Mutating a nanobody against YncA

The target is YncA, an L-amino acid N-acyltransferase from Streptacidiphilus, and the sequence used may cover just one domain. The site draws on its helices, strands and loops.

Target sequence: MRQLTIREAVETDAAPLVRVRIDAWRTAYAGMIPPAYLDELDATAAPSRLAEYLRELPRGRHYLVAERDDRVVGFAIAGYERPSVESVRGERTGIGEVHALYVHPDAWFTGTGAALLDAATRRLAESGFHTLTLWVLERNEQARRFYERQGWQPDGATDELRFGGTVLTELRYARPVRQVTPLPRARSAAV

Starting nanobody, 121 residues: QVQLVESGGGLVQAGGSLRLSCAASGFTFSPPLMGWYRQAPGKQRELVAAITRGGLADYADFVKGRFTISRGNAKNTVYLQMNSLSVEDTAVYYCATKLYRDDPRPAFDYWGQGTQVTVSS

This is the structural model for those sequences.
């Protein structure tokens, strides 16, 4: 692979991002998340809605795309820890969160996930957070091992996700910011 | 600016009912997920109920059929009808919403300031 680029998403990424997330979700969560919930999410995942979201991205949220051979193959989303009363009031808690990390199945095991996670955590470190968190399904052992190899550890917090008659457990993982190297400047950025 | 405003809390006797309402604003489309959390003093927050834009609802086990979540998509409102209340239901109730589907879990992005529900014996 000659180049893997991690960059901020733009409005025109909407169509390729919809394809990436739909394929990634259906593959990663097969047998875990009920089809009815996935169908509901798919029905509202039209490129026009994602384009609108990217145009009006909430303050403090970072939407990163992974591009390989000029094709979007993954994305990560990071920002304030969710949910936080302080975020409603505009105050920062010092805790950042990786909200989402997905790679298209065709690009699994190519280092794309690690590159996205590195970029997301560096973006959060540059934003002044002192602790980074994320949530992962307890049953998703592959994702848990991946995060542990990247320096993340479970911190003891759990939550239940409920999908009608299905209950799944999530584990919170955490990582201290002091071990994160600042993100390199973008290749095309002028300073 | 996304804003969530709860109303309908108050003091009620055990066995009574309350209807919570929440108005959400600051965005141009119906949120894919809306819901209610609660937090009693000294306890962690816990999910009470959630509802998708399409009306697919989910409830915590402690609800036991006593509460009903509903939403009005045209006004981005969510309601919680609470019946057969007991002292264990005393808590601050928070309206919450997920503004965008960046993953399939029902993790909420925005929360209101909360409304107090107090159930007396």
């Amino acid at each position: 692979m000659r180049q893997l680029t991690i960059r901020e998403a733009v409005e025109t990424d909407a169509a390729p991002l919809v394809r990436v997330r739909i394929d990634a979700w259906r593959t990663a969560y097969a047998g875990m998340i009920p089809p009815a919930y996935l169908d509901e999410l798919d029905a509202t995942a039209a490129p026009s809605r994602l384009a609108e979201y990217l145009r009006e991205l909430p303050r403090g949220r970072h939407y990163l795309v992974a591009e390989r051979d000029d094709r979007v193959v993954g994305f990560a989303i990071a920002g304030y820890e969710r949910p936080s009363v302080e975020s409603v009031r505009g105050e920062r808690t010092g805790i950042g969160e990786v909200h989402a990390l997905y790679v298209h199945p065709d690009a699994w095991f190519t280092g794309t996930g690690a590159a996205l996670l590195d970029a997301a955590t560096r973006r959060l470190a540059e934003s002044g957070f002192h602790t980074l968190t994320l949530w992962v399904l307890e049953r998703n052992e592959q994702a848990r091992r991946f995060y542990e190899r990247q320096g993340w550890q479970p911190d003891g917090a759990t939550d239940e996700l409920r999908f009608g008659g299905t209950v799944l457990t999530e584990l919170r993982y955490a990582r201290p910011v002091r071990q994160v190297t600042p993100l390199p400047r973008a290749r095309s950025a002028a300073v | 600016q996304v804003q969530l405003v709860e109303s309908g809390g108050g003091l009620v006797q055990a066995g009574g009912s309350l209807r919570l309402s929440c108005a959400a604003s600051g965005f141009t489309f119906s949120p894919p997920l809306m819901g209610w959390y609660r937090q009693a003093p000294g306890k962690q927050r816990e999910l009470v109920a959630a509802i998708t834009r399409g009306g697919l609802a989910d409830y915590a086990d402690f609800v036991k059929g006593r509460f009903t979540i509903s939403r009005g998509n045209a006004k981005n409102t969510v309601y919680l009808q609470m019946n057969s209340l007991s002292v264990e239901d005393t808590a601050v109730y928070y309206c919450a919403t997920k503004l965008y589907r960046d993953d399939p879990r029902p993790a909420f992005d925005y929360w209101g300031q909360g409304t107090q529900v107090t159930v007396s014996s």

The target presents aromatic and aliphatic residues, including Trp25, Tyr29, Tyr37, Leu41 and Leu161, alongside charged ones such as Glu40, Arg49, Arg82 and Glu170. All three of the nanobody's binding loops, CDR1 to CDR3, reach this site. Numbering is sequential along each chain and follows no antibody scheme.

All structures and binding effects here are computed predictions, not measurements. Each round mutates the baseline, the best binder design so far, and is compared with it.

1. Problem: Binder Arg53 in CDR2 rests on target Thr44, near the like-charged Arg49. In CDR3, Asp102 touches target Ile77, while Arg105 lies against target Trp135 and Leu161, near Arg82, and forms a salt bridge with Glu170. Does R53S+D102F+R105Y do anything to predicted binding? Solution: Yes, it weakens it, and the starting design remains the baseline. The variant cannot be placed reliably on the target. Losing the Glu170 salt bridge may contribute, but the three mutations cannot be judged separately.

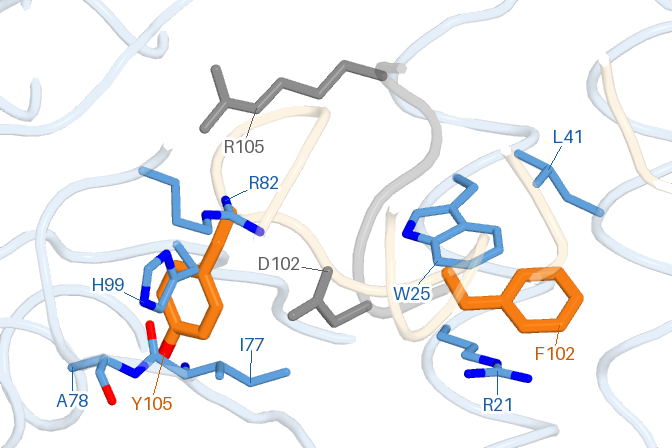
D102F+R105Y is overlaid on the earlier pose near target Trp25, Ile77 and Arg82, with old side chains gray, new ones orange and target residues blue. Throughout, dashed lines are the polar contacts of just the one model drawn; only those that persist from model to model count as bonds in the text.

2. Problem: Binder Asp103 in CDR3 forms a salt bridge with target Arg82 and leans on Tyr102. Is the D103S variant predicted to bind more strongly? Solution: Yes, it appears to bind far more strongly and becomes the baseline. Serine only grazes target Trp25, His99 and Tyr102. Elsewhere, binder Arg105 is no longer close to the like charge of target Arg82, binder Pro32 meets target Thr44, and binder Asp58 hydrogen-bonds to target Tyr37. A small, neutral residue may suit this aromatic setting because burying a carboxylate costs more than its salt bridge repays.

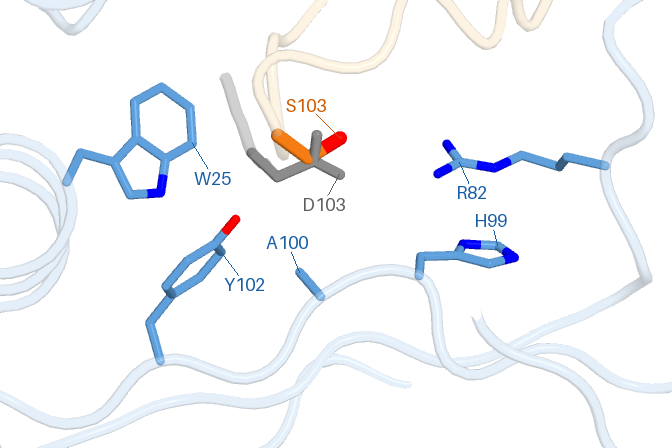
D103S is shown with target Trp25, Arg82, His99 and Tyr102.

3. Problem: In CDR1, binder Phe29 lies against target Arg49 and Glu52, and binder Ser30 brushes that same arginine. Ala107 in CDR3 touches target Arg82. Is F29I+S30T+A107G expected to make this a better binder? Solution: No, a much worse one, so it is dropped. No dependable model of the complex emerges. Branched side chains might disturb CDR1, or glycine might loosen CDR3, but neither idea is tested alone.

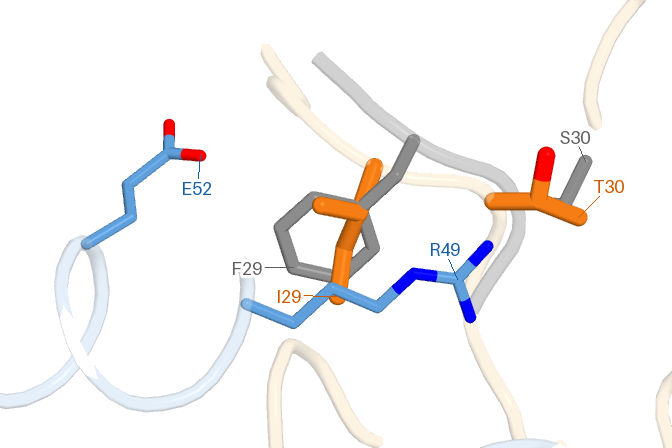
F29I+S30T is overlaid on the earlier pose beside target Arg49 and Glu52.

4. Problem: Binder Leu56 in CDR2 sits against target Ala36, Tyr37 and Glu40. Is L56H a gain, a loss or neutral for predicted binding? Solution: A loss, and leucine stays. Histidine finds no consistent partner, and the hydrogen bonds from binder Gly54 to target Glu40 and from binder Asp58 to target Tyr37 disappear. Binder Tyr100 gains one to target Arg21, apparently too little compensation. Leucine's nonpolar surface probably helps seat CDR2 on this helix.

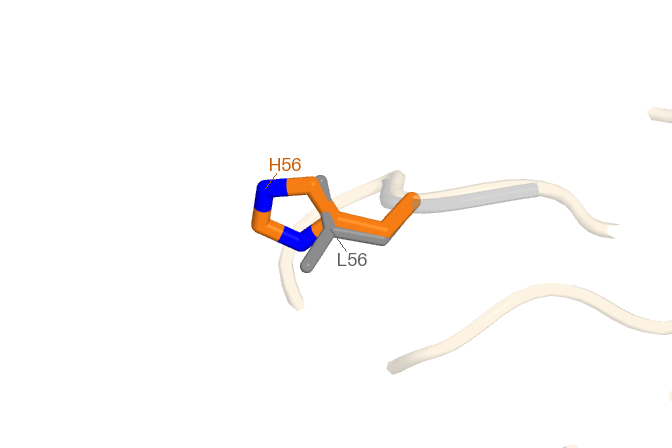
L56H is shown with the old binder overlaid on the new pose and no target residue near enough to draw.

5. Problem: Binder Leu56 touches target Ala36, Tyr37 and Glu40, and Tyr100 in CDR3 rests on target Leu50 and Tyr53. Binder Arg105 contacts target Trp135 and Leu161 and pairs with Asp159 and Glu170. Is L56T+Y100F+R105L expected to bind worse? Solution: Yes, far worse, and the baseline stands. The pose is too uncertain to read contacts from. Leucine cannot replace arginine's salt bridges, a plausible cost, though the other mutations may share the blame.

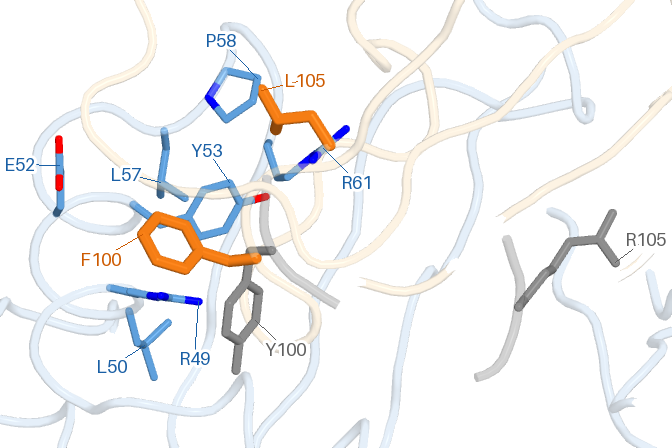
Y100F+R105L is overlaid on the earlier pose with target Leu50, Tyr53 and Pro58.

6. Problem: In the baseline, binder Asp102 touches target Ile77 and forms a salt bridge with Arg82. Does D102V change predicted binding at all? Solution: Yes, it weakens it greatly, so aspartate is kept. The variant has no trustworthy pose. Valine might seem a natural neighbor for isoleucine, but the result suggests that the charge pairing matters more here.

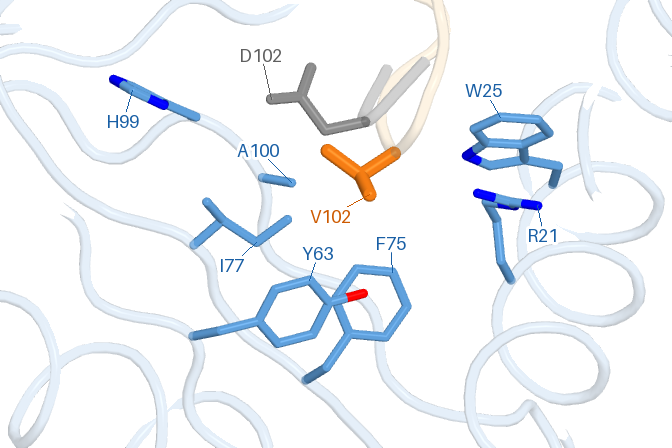
D102V is shown among target Arg21, Phe75, Ile77 and His99.

7. Problem: Binder Gly54 in CDR2 hydrogen-bonds through its backbone to target Glu40. Is the G54D variant predicted to bind more strongly? Solution: No, it appears to bind far more weakly and is discarded. Its placement is unresolved. Aspartate would bring a negative charge close to the glutamate, and the turn may also need glycine's backbone freedom.

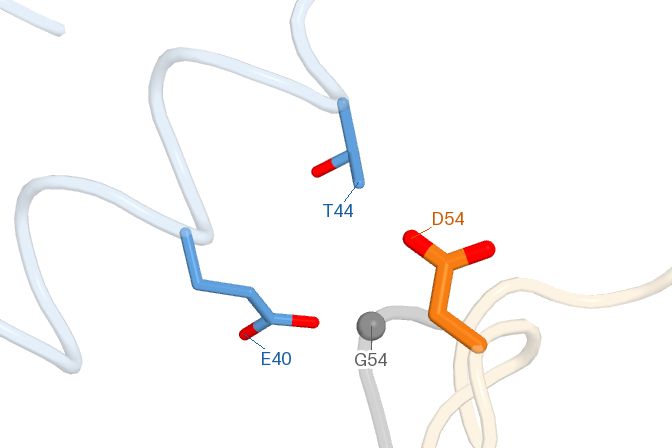
G54D is shown beside target Glu40 and Thr44.

8. Problem: Binder Asp58 in CDR2 hydrogen-bonds to target Tyr37 and the Gly164 backbone, and touches Arg162 and Phe163. Binder Tyr100 lies on target Leu50 and Tyr53, while binder Ser103 skims target Trp25, His99 and Tyr102. Does D58Y+Y100L+S103T make a better binder in the model? Solution: No, a much worse one, and none of it is kept. With no reliable pose, the cause stays open. Tyrosine may be too bulky for aspartate's place, but the CDR3 mutations could matter as much.

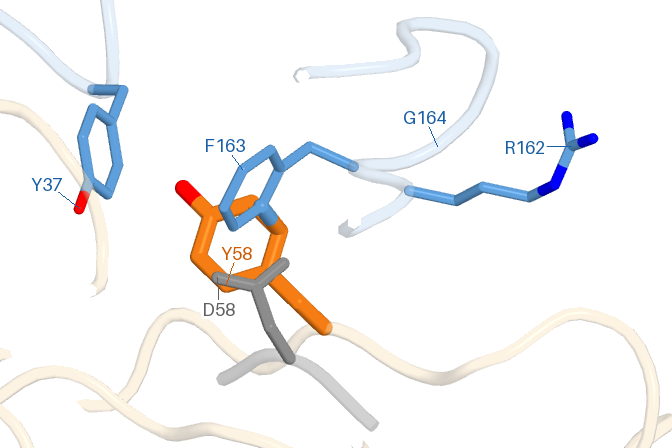
D58Y is shown with target Tyr37, Arg162, Phe163 and Gly164.

9. Problem: Binder Ser103 makes only light contact with target Trp25, His99 and Tyr102. Should S103Y be labelled a gain, a loss or neutral for computed binding? Solution: A large loss, so serine remains. The new contacts cannot be determined. Together with round 2, this suggests room for only a small side chain. Light contact need not mean there is space for a ring.

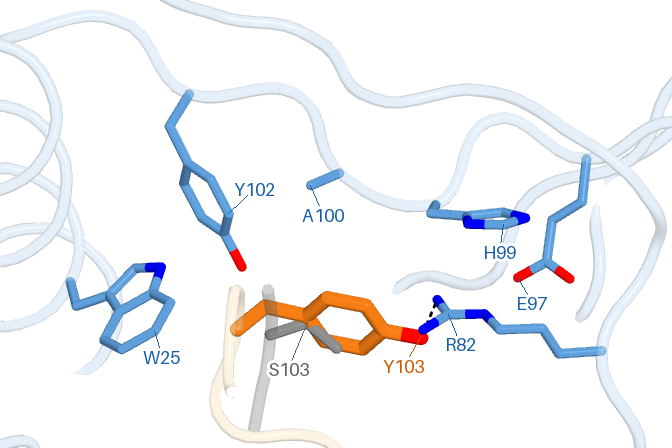
S103Y is shown among target Trp25, Arg82, His99 and Tyr102.

10. Problem: Binder Leu56 rests on target Ala36, Tyr37 and Glu40. Is L56I, a swap for its isomer, predicted to bind worse? Solution: Yes, worse, and the baseline is unchanged. Isoleucine only just reaches target Tyr37, and binder Asp58 loses its packing against that ring. Since histidine also falls short, the position seems to depend on leucine's shape as well as its nonpolar character.

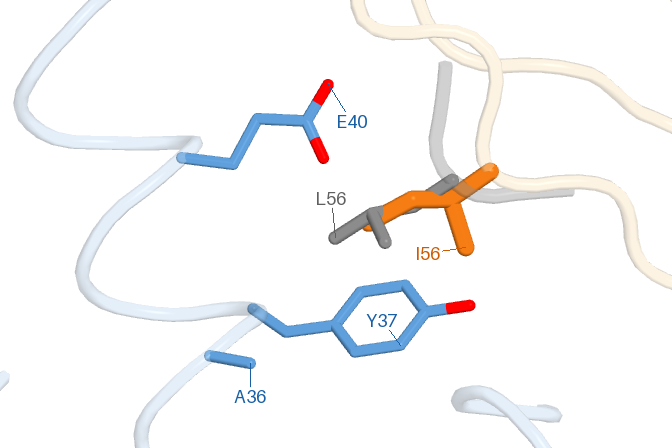
L56I is shown beside target Ala36, Tyr37 and Glu40.

11. Problem: Binder Thr52 in CDR2 grazes target Glu40, and binder Asp58 engages target Tyr37 and Arg162 through Gly164. Pro104 in CDR3 nestles among target Trp25, Tyr29, Ile33 and Leu41. Does T52Y+D58L+P104F do anything to modelled binding? Solution: Yes, it weakens it sharply and is set aside. The complex cannot be modelled with confidence. Two added rings may crowd the interface, and leucine gives up aspartate's hydrogen bonds, but no single cause is isolated.

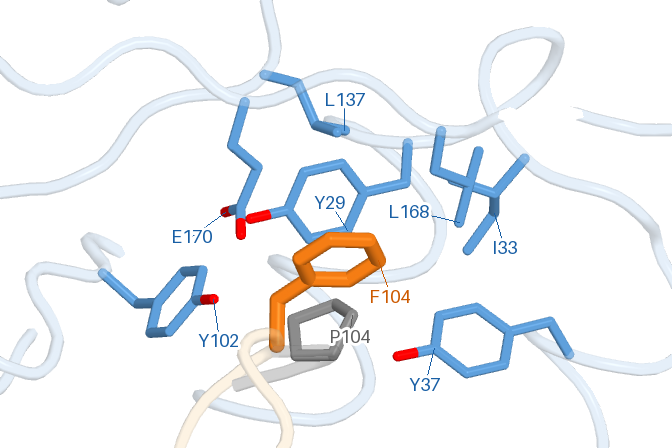
P104F is shown with target Tyr29, Ile33, Tyr37 and Tyr102.

12. Problem: Binder Ala107 in CDR3 touches target Arg82. Is the A107Q variant predicted to bind more strongly? Solution: No, it appears to bind more weakly, so alanine stays. Glutamine keeps the contact and adds a hydrogen bond to Arg82, while binder Ser30 and Tyr100 gain hydrogen bonds to target Arg49 and Arg21, respectively. These contacts do not explain the decline.

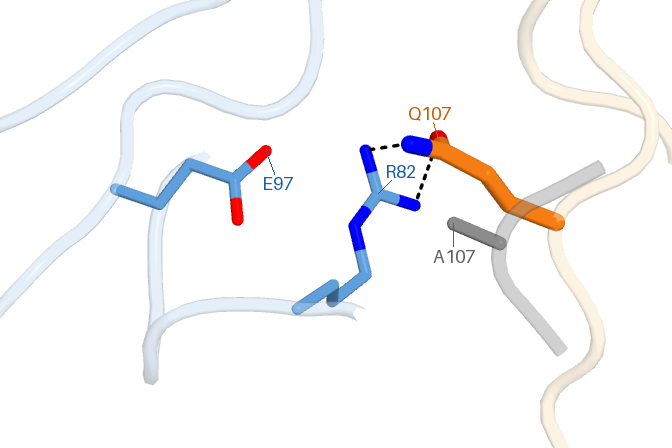
A107Q is shown beside target Arg82 and Glu97.

13. Problem: Binder Arg101 in CDR3 lies against target Leu41, and its backbone hydrogen-bonds to target Arg21. Is R101W expected to make this a better binder? Solution: Yes, a much better one, which becomes the baseline. Tryptophan keeps both contacts. Binder Ser103 settles onto target Tyr102, binder Tyr110 meets target Pro58, and target Tyr37 now hydrogen-bonds to the backbone of binder Pro104 instead of to binder Asp58. The contacts at position 101 alone do not explain the gain, but a neutral ring plausibly suits a spot between leucine and arginine better than a positive charge does.

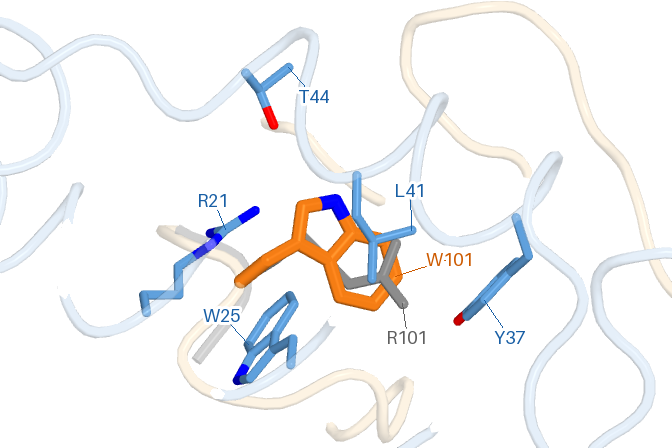
R101W is shown among target Arg21, Trp25, Tyr37 and Leu41.

14. Problem: In CDR3, binder Trp101 contacts target Arg21 and Leu41. Binder Asp102 touches target Ile77 and pairs with Arg82, while binder Asp109 pairs with target Arg61 and Arg82. Is W101F+D102P+D109L a predicted gain, loss or neutral change in binding? Solution: A large loss, and the baseline holds. No pose is convincing. Removing both acidic partners of Arg82 is a likely cost, consistent with round 6, although the smaller ring or proline's rigidity could also contribute.

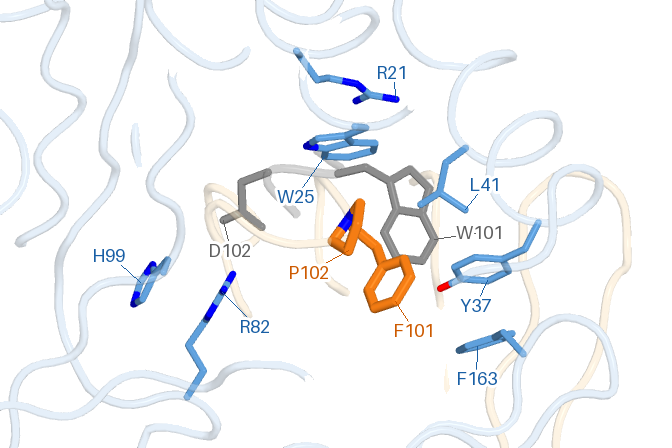
W101F+D102P is overlaid on the earlier pose with target Arg21, Leu41 and Arg82.

15. Problem: Binder Phe29 in CDR1 rests on target Arg49 and Glu52, Asp58 in CDR2 on target Arg162 and Phe163, and Pro106 in CDR3 on target Leu161 and Phe163. Is F29Q+D58N+P106I expected to bind worse? Solution: No, better, and all three mutations are kept. Glutamine hydrogen-bonds to target Arg49 and Glu52, asparagine hydrogen-bonds to the Arg162 backbone, and isoleucine retains the Leu161 contact. Binder Asp61 also no longer sits near the like-charged target Glu160. Amides both donate and accept hydrogen bonds, which may suit these polar patches, but the credit belongs to the set.

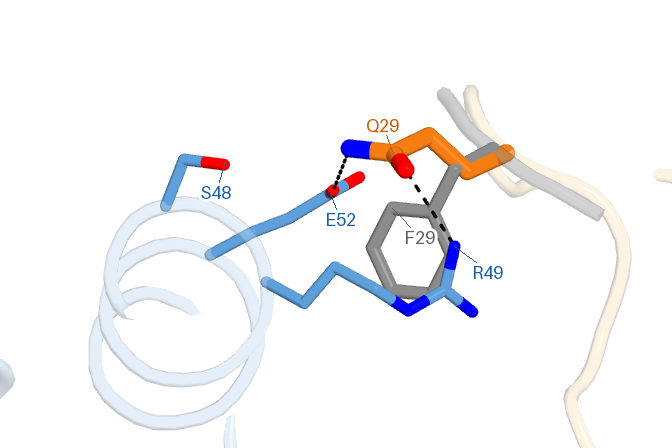
F29Q is shown beside target Ser48, Arg49 and Glu52.

The best design overall is F29Q+D58N+R101W+D103S+P106I. It is predicted to bind far better than the start, with a confidently modelled interface.

Final sequence: QVQLVESGGGLVQAGGSLRLSCAASGFTQSPPLMGWYRQAPGKQRELVAAITRGGLANYADFVKGRFTISRGNAKNTVYLQMNSLSVEDTAVYYCATKLYWDSPRIAFDYWGQGTQVTVSS

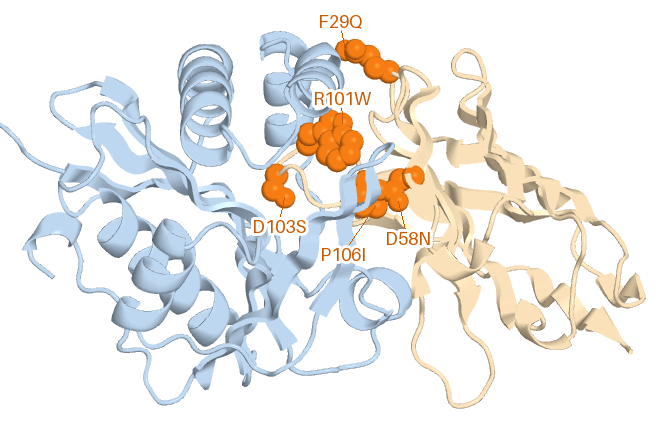
The whole final complex is shown with the target pale blue, the binder pale orange and side chains that differ from the start as orange spheres.

The predictions favor an interface carried mainly by the binder's CDR3. Single mutations support tryptophan at 101 against target Leu41, aspartate at 102 facing target Arg82, and small, neutral serine at 103. Alanine is preferred to glutamine at 107. With less certainty, contacts and combined mutations support binder Tyr100 and Pro104 on nonpolar patches, binder Arg105 against target Asp159 and Glu170, and binder Asp109 against target Arg61 and Arg82.

In CDR2, the predictions favor glycine at 54 and leucine at 56, along the target helix bearing Tyr37 and Glu40. Binder Gln29, Asn58 and Ile106 are favored as a group. The changes to avoid, by these predictions, are a nonpolar replacement at 102, a bulky ring at 103, an acid at 54 and a reshaped side chain at 56, even one as similar as isoleucine.